Biochemist: A phenylalanine on one strand of our target, a bacterial toxin, has three light-chain side chains of an antibody Fv gathered against it.

The toxin's sequence is: MYLAIKFSKSAFKHGITEADIRMAFDNVLYDERLDDSDGEEYINARFLLIGFDRNANLLEILYNIIDENTIKVFHAMKCRNIYLPRIKYKEN

The starting Fv is: VH: QVQLQESGPGLVKPSETLSLTCTVSGGSVSDYNWSWIRQPPGKGLEWIGYISRFLRRAYNPSLKSRVTISVDTAKNQFSLNLNSVTAADTAVYYCARQGESDKGYNPVGPLLSVWGQGTPVTVSS VL: DIVMTQSPLSLPVTPGEPASMSCRSSQSIPEVLGLIFLDWYLQKPGQSPQLLIYLASNRASGVSDRFSGSGSGTNFTLKISRVEAEDVGVYYCMQYTQGSATFGPGTKVDIK

Computed backbone of the complex, before any changes:
């Protein structure tokens, strides 16, 4: 009854461990659906998550939502500077 | 502005499932992250879990084997199911909006910015 | 899991006087991009909790400037510069890291 996280082999190519990726999902700073098309294929939609690991390192993570209880991570790396303005959003 | 209203049975028998609903008005359930919090009589607040607008869930480790949070977009509601209840689950249950951003968490914004009024639930045989 | 404690658990106050309460975490609350994910909530008698201070030191909209929050690491403080009768209630700190939110046990503020 809780979120399952699956991983593609590509999720690990930048050396981020499974443990650090899981920690980033527990420390979410930003979350966005990247595909704005009319696509009805929820499974194929790409999502950006920015979170931090146990050492406060920012990670950028790309994932798909497989079903209501399962996601699949296919990319993880240290967060690139281009995404930092999204985190420091001041007003809502 | 967003407003929240809890609903559900006030009395639940031990071993049964507690089911609560939070009705969202003044906004769409699809646009925000949502939390459940509870408060046993005379005690402090306990966070139960949340569901993100993209249906990602996280639960309090002490409860996670028994908790499910879900969304019903057609009814503009989110809900809590807590299985196998005991007297220890007697509490006032609150729903709340967690974070505030149509693009995810806003790290400079409040975490639990909007609260429902709370609904008392008693677990008794 | 992070355990939050608060001190004192009961704080009798005199209107017009300053008041202070503290919140401690069992592990350091990390600072990420200058952000410390620790909030303070006030629950007045018979009401739902309301956000008072967020990110350790920022007052929520509509909150009096008599309230201030500070701290880092494992130690956090909420101060009221001049107590008023309407400040009665239970003050909870809350951290949100490591996959869950954790409330402290609360500090109950009453008029002496």

Structural biologist: All structures and binding effects here are computed predictions, not bench measurements. That phenylalanine is target Phe52, and numbering runs sequentially along each chain.

Biochemist: The first mutant pairs heavy-chain p.Phe54Tyr and p.Val108Ser. Phe54, in CDR-H2, rests against target Asp31, Glu32, Arg33 and Phe47; Val108, in CDR-H3, grazes target Tyr89 and Lys90. Is tighter binding predicted?

Structural biologist: No, predicted binding is weaker, so the start remains the running best. No reliable pose emerges. Both edits add a hydroxyl, which is costly to bury unpaired, but either could be responsible.

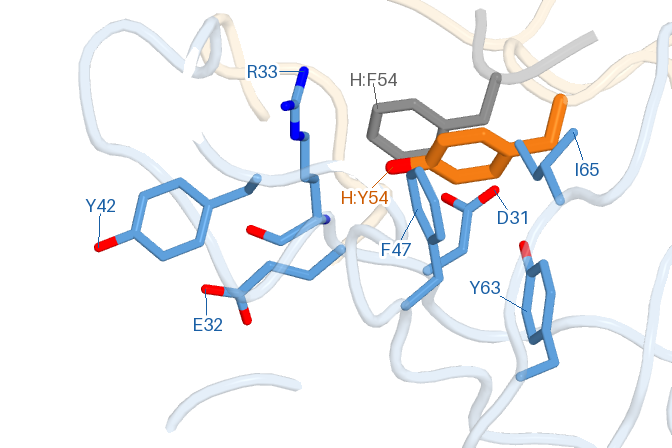
Heavy-chain p.Phe54Tyr near target Asp31, Glu32, Arg33 and Phe47, with the old side chain gray, the new one orange and target residues blue. Each close-up shows one of several predicted models, with close polar atoms joined by dashes; the text goes by what most predictions agree on, which may be fewer bonds.

Biochemist: Take heavy-chain p.Tyr105Ile with light-chain p.Phe37Leu. Tyr105, in CDR-H3, brushes target Tyr30; Phe37, in CDR-L1, lies against target Leu29 and Phe52. Does predicted affinity stay intact?

Structural biologist: It actually increases, and both edits carry forward. Ile105 grazes target Asp31, while Leu37 keeps both partners. Light-chain Val32 gains target Leu29, and heavy-chain Lys64 and Ser65 form backbone hydrogen bonds with target Tyr2. Smaller side chains may let the Fv settle better, though this mutant cannot separate their contributions.

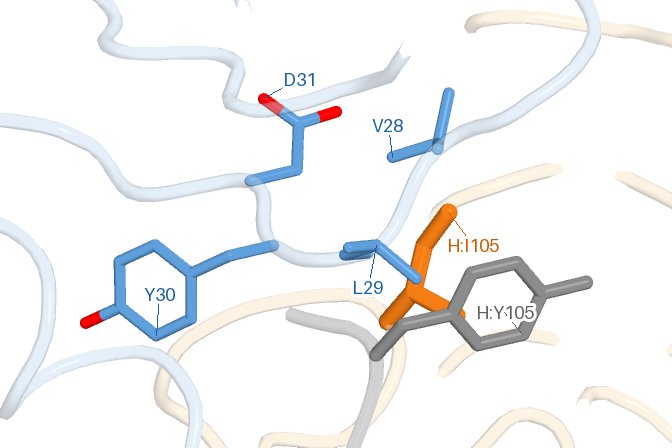
Heavy-chain p.Tyr105Ile near target Leu29, Tyr30 and Asp31.

Biochemist: Is heavy-chain p.Phe54Lys, replacing the ring against target Asp31 through Arg33 and Phe47, predicted to be an improvement?

Structural biologist: No, a large step backward, with no dependable pose. Despite the nearby acids, this spot probably favors a flat, nonpolar ring over a flexible charge.

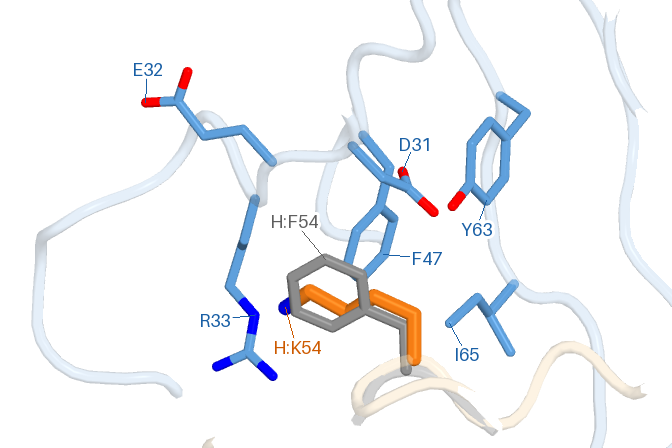
Heavy-chain p.Phe54Lys overlaid on the earlier pose, near target Asp31, Glu32, Arg33 and Phe47.

Biochemist: Heavy-chain Asn106, in CDR-H3, only skims target Leu29. Which way does p.Asn106Tyr shift predicted affinity?

Structural biologist: Upward, giving a new running best. Tyr106 lies along target Tyr30, Asp31 and Glu32. Light-chain Val32 gains target Ala56, although heavy-chain Tyr59, Lys64 and Ser65 lose their contacts with target Tyr2. The broad ring probably covers strand surface that asparagine leaves bare.

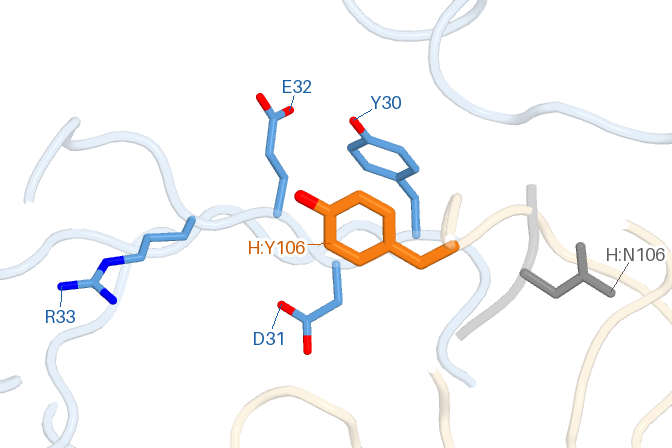
Heavy-chain p.Asn106Tyr beside target Tyr30, Asp31, Glu32 and Arg33.

Biochemist: Light-chain p.Leu37Phe restores the original ring where leucine meets target Leu29 and Phe52. Does that raise, lower or preserve predicted binding?

Structural biologist: It lowers it, so leucine stays. The ring touches the same pair, but heavy-chain Arg57 loses its salt bridge to target Glu68, and light-chain Gln98 its backbone hydrogen bond to target Asp26. Extra bulk may nudge the Fv out of place, suggesting that leucine contributes to the earlier paired gain.

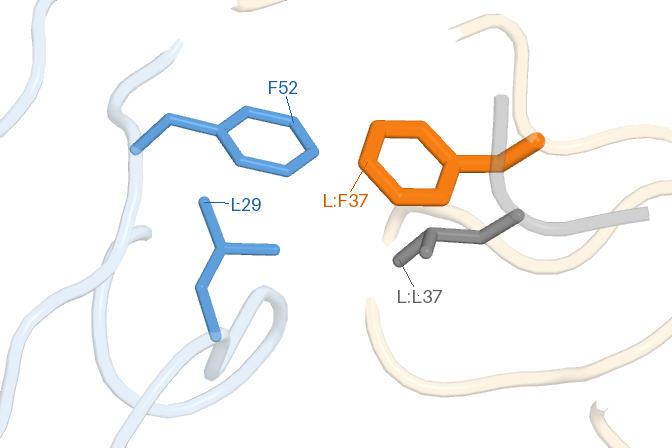
Light-chain p.Leu37Phe against target Leu29 and Phe52.

Biochemist: Light-chain Gly99, in CDR-L3, hydrogen-bonds backbone to backbone with target Asp26. Should p.Gly99Gln bind more tightly than the running best?

Structural biologist: No, predicted binding is far weaker, and the pose is uncertain. Such a close backbone approach may leave no room for a side chain.

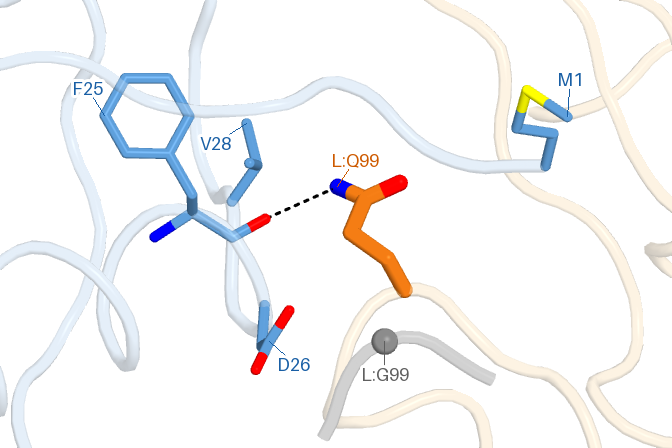
Light-chain p.Gly99Gln near target Met1, Phe25, Asp26 and Val28.

Biochemist: Consider heavy-chain p.Glu100Leu plus light-chain p.Leu55Ser. Glu100, in CDR-H3, forms a salt bridge with target Lys90; Leu55, in CDR-L2, lightly touches target Tyr89. Is affinity expected to hold?

Structural biologist: No, predicted affinity drops sharply, and no convincing pose appears. Leucine cannot pair with the lysine's charge, and serine offers less nonpolar surface; either loss could matter.

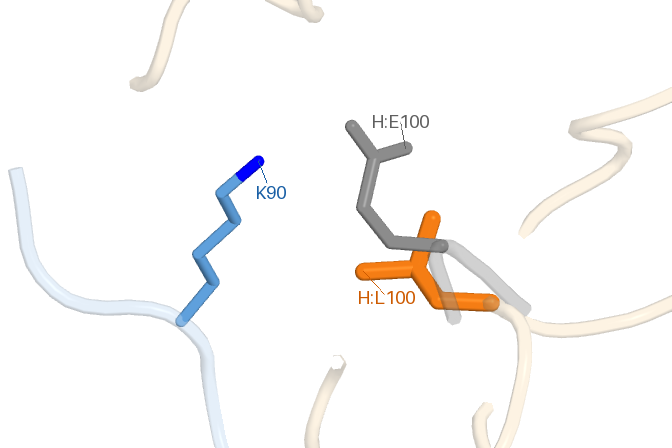
Heavy-chain p.Glu100Leu overlaid on the earlier pose, near target Lys90.

Biochemist: Heavy-chain Arg56, in CDR-H2, makes a salt bridge with target Asp31 and both leans on and hydrogen-bonds to target Tyr63. Is p.Arg56Gly a predicted improvement?

Structural biologist: No, a major setback, without a trustworthy pose. Glycine gives up charge, hydrogen-bond donors and packing at once, probably removing an anchor.

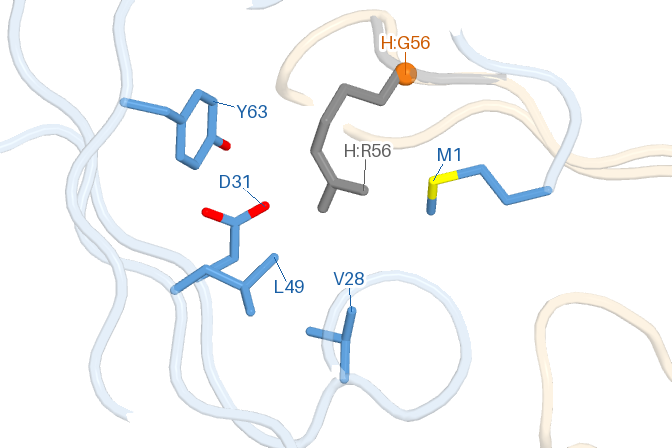
Heavy-chain p.Arg56Gly overlaid on the earlier pose, near target Asp31, Leu49 and Tyr63.

Biochemist: Back at the backbone bond to target Asp26, in which direction does light-chain p.Gly99Arg move affinity?

Structural biologist: Steeply downward in the prediction, with the pose unresolved. Arginine could in principle pair with aspartate, yet it fares like glutamine. That suggests a need for glycine's small size or backbone freedom.

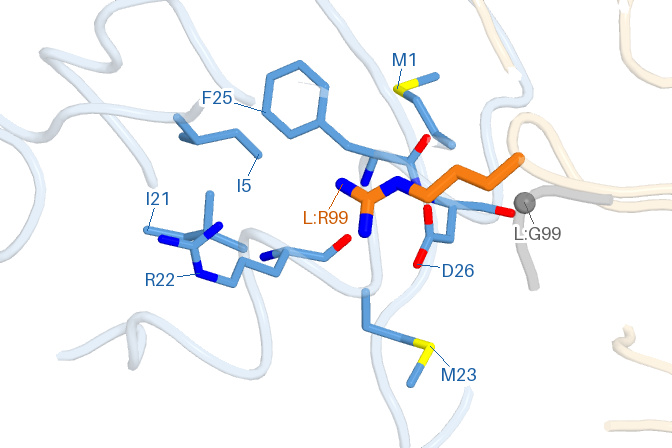
Light-chain p.Gly99Arg overlaid on the earlier pose, near target Arg22, Phe25 and Asp26.

Biochemist: Heavy-chain Arg57, in CDR-H2, rests on target Glu68 and pairs with its charge. Does p.Arg57Ser raise, lower or preserve binding?

Structural biologist: It greatly lowers predicted binding and leaves no credible pose. Serine is neutral and probably too short to reach that target loop.

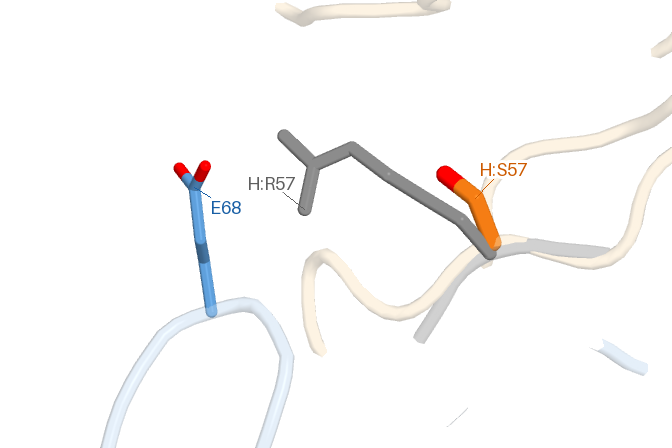
Heavy-chain p.Arg57Ser overlaid on the earlier pose, near target Glu68.

Biochemist: Now heavy-chain p.Val108Pro comes with light-chain p.Pro30Leu. Val108 currently sits against target Leu29, and Pro30, in CDR-L1, against target Phe52. Is this mutant modelled as tighter?

Structural biologist: No, as much weaker, with no settled pose. Adding one proline and removing another could reshape either loop, so the cause remains open.

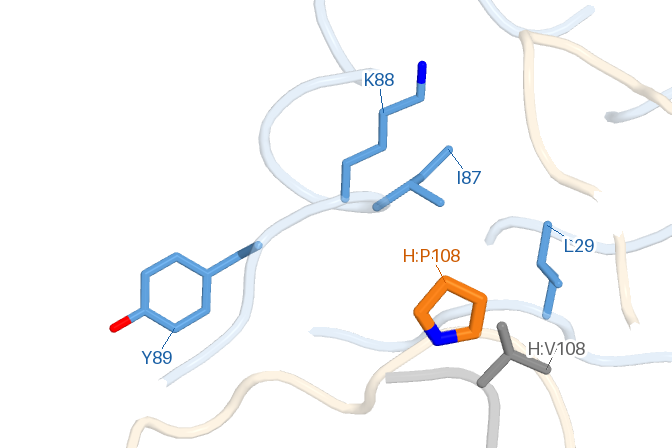
Heavy-chain p.Val108Pro near target Leu29, Ile87, Lys88 and Tyr89.

Biochemist: Light-chain Leu33, in CDR-L1, contacts target Leu58 and Ile87. Does p.Leu33Val leave predicted affinity intact?

Structural biologist: It actually rises, and this mutant becomes the running best. Val33 keeps only target Ile87. Light-chain Val32 also loses target Leu58, and heavy-chain Arg57 loses its salt bridge to target Glu68. A shorter side chain may fit more easily, but the contacts do not explain the gain.

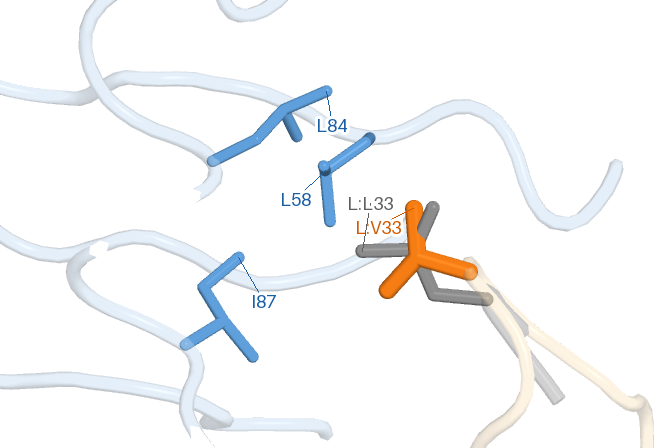
Light-chain p.Leu33Val near target Leu58, Leu84 and Ile87.

Biochemist: Heavy-chain p.Tyr106Asn reverts the ring now resting on target Tyr30. Does the prediction call that an improvement?

Structural biologist: No, a step backward, so tyrosine stays. Asparagine merely brushes target Leu29, Tyr30 and Asp31. Both directions of this swap suggest that the ring's packing helps.

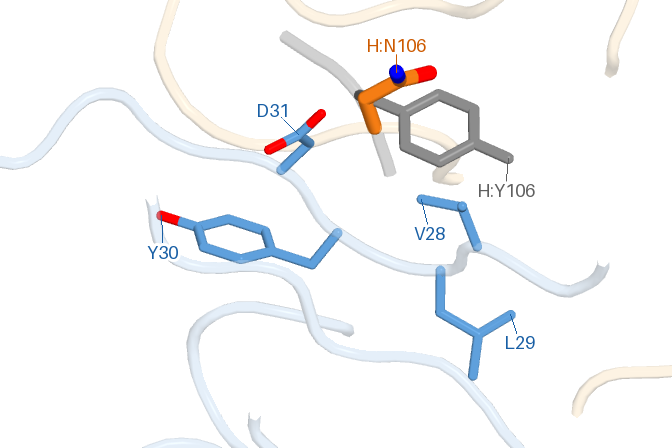
Heavy-chain p.Tyr106Asn near target Leu29, Tyr30 and Asp31.

Biochemist: Take heavy-chain p.Tyr59Gly with light-chain p.Leu35Ser. In the running best, Tyr59 of CDR-H2 meets target Tyr2, and Leu35 of CDR-L1 meets target Leu29. Which way does affinity go?

Structural biologist: Far downward, by prediction, and no pose is convincing. Both edits strip away packing surface, at separate patches, so neither can be singled out.

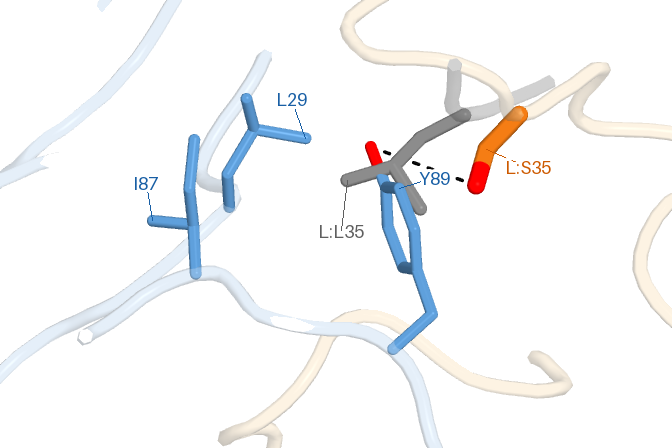
Light-chain p.Leu35Ser near target Leu29, Ile87 and Tyr89.

Biochemist: Light-chain Thr97, in CDR-L3, makes glancing contact with target Asp26, Asn27 and Phe52. Does p.Thr97Tyr raise, lower or preserve predicted binding?

Structural biologist: It lowers it severely. Tyr97 does lie against target Phe52, and heavy-chain Arg53 gains a salt bridge to target Asp31. But light-chain Pro30 loses target Phe52, and heavy-chain Phe54 loses target Glu32 and Arg33. The ring seems to crowd an occupied patch and displace better contacts.

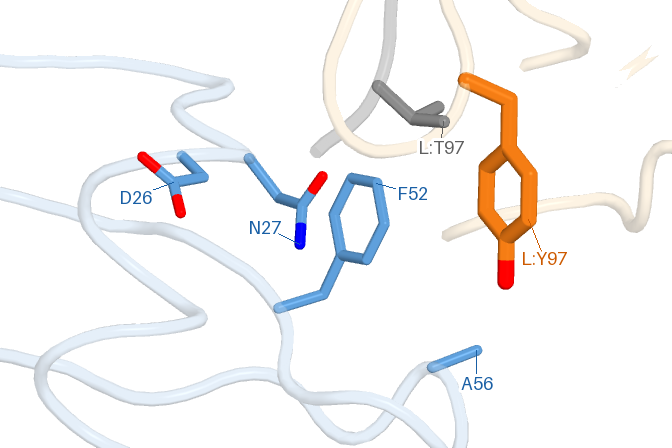
Light-chain p.Thr97Tyr near target Asp26, Asn27, Phe52 and Ala56.

Biochemist: Light-chain Leu37 still touches target Leu29 and Phe52. Should p.Leu37Val bind more tightly than the running best?

Structural biologist: No, predicted binding is far weaker, with no reliable pose. Valine is probably too short to span the pair, while phenylalanine seems too bulky.

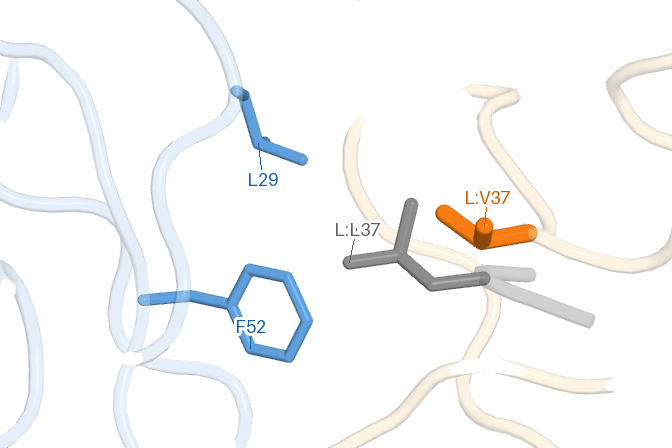
Light-chain p.Leu37Val near target Leu29 and Phe52.

Biochemist: Which design comes out best overall?

Structural biologist: The one carrying heavy-chain p.Tyr105Ile and p.Asn106Tyr with light-chain p.Leu33Val and p.Phe37Leu. It is predicted to bind far better than the start, although its modelled interface is only moderately certain.

Its sequence is: VH: QVQLQESGPGLVKPSETLSLTCTVSGGSVSDYNWSWIRQPPGKGLEWIGYISRFLRRAYNPSLKSRVTISVDTAKNQFSLNLNSVTAADTAVYYCARQGESDKGIYPVGPLLSVWGQGTPVTVSS VL: DIVMTQSPLSLPVTPGEPASMSCRSSQSIPEVVGLILLDWYLQKPGQSPQLLIYLASNRASGVSDRFSGSGSGTNFTLKISRVEAEDVGVYYCMQYTQGSATFGPGTKVDIK

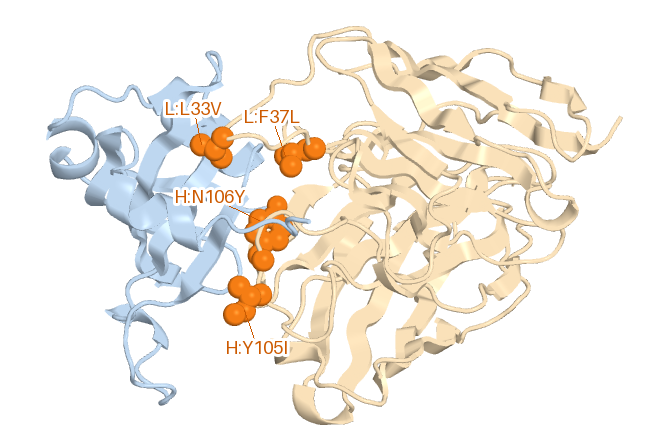
The whole final complex, with the target pale blue, the binder pale orange and side chains that differ from the start as orange spheres.

Biochemist: What does this target want from a binder?

Structural biologist: The predictions favor closely sized nonpolar side chains around target Leu29, Phe52 and Ile87: leucine at light-chain 37 and valine at light-chain 33. Light-chain Pro30, Val32 and Leu35 and heavy-chain Val108 complete that patch, though none is tested alone.

Along target Tyr30 through Arg33, they favor rings, namely heavy-chain Tyr106 and Phe54. They also favor heavy-chain Arg56 for its salt bridge to target Asp31, heavy-chain Arg57, which ends up hydrogen-bonded to the backbone of target Glu68, and light-chain Gly99 against the backbone of target Asp26.

They argue against long side chains at light-chain 99, a bulky ring at light-chain 97, resizing light-chain Leu37, lysine at heavy-chain 54 and trimming either arginine. On this surface, fit appears to matter more than adding contacts.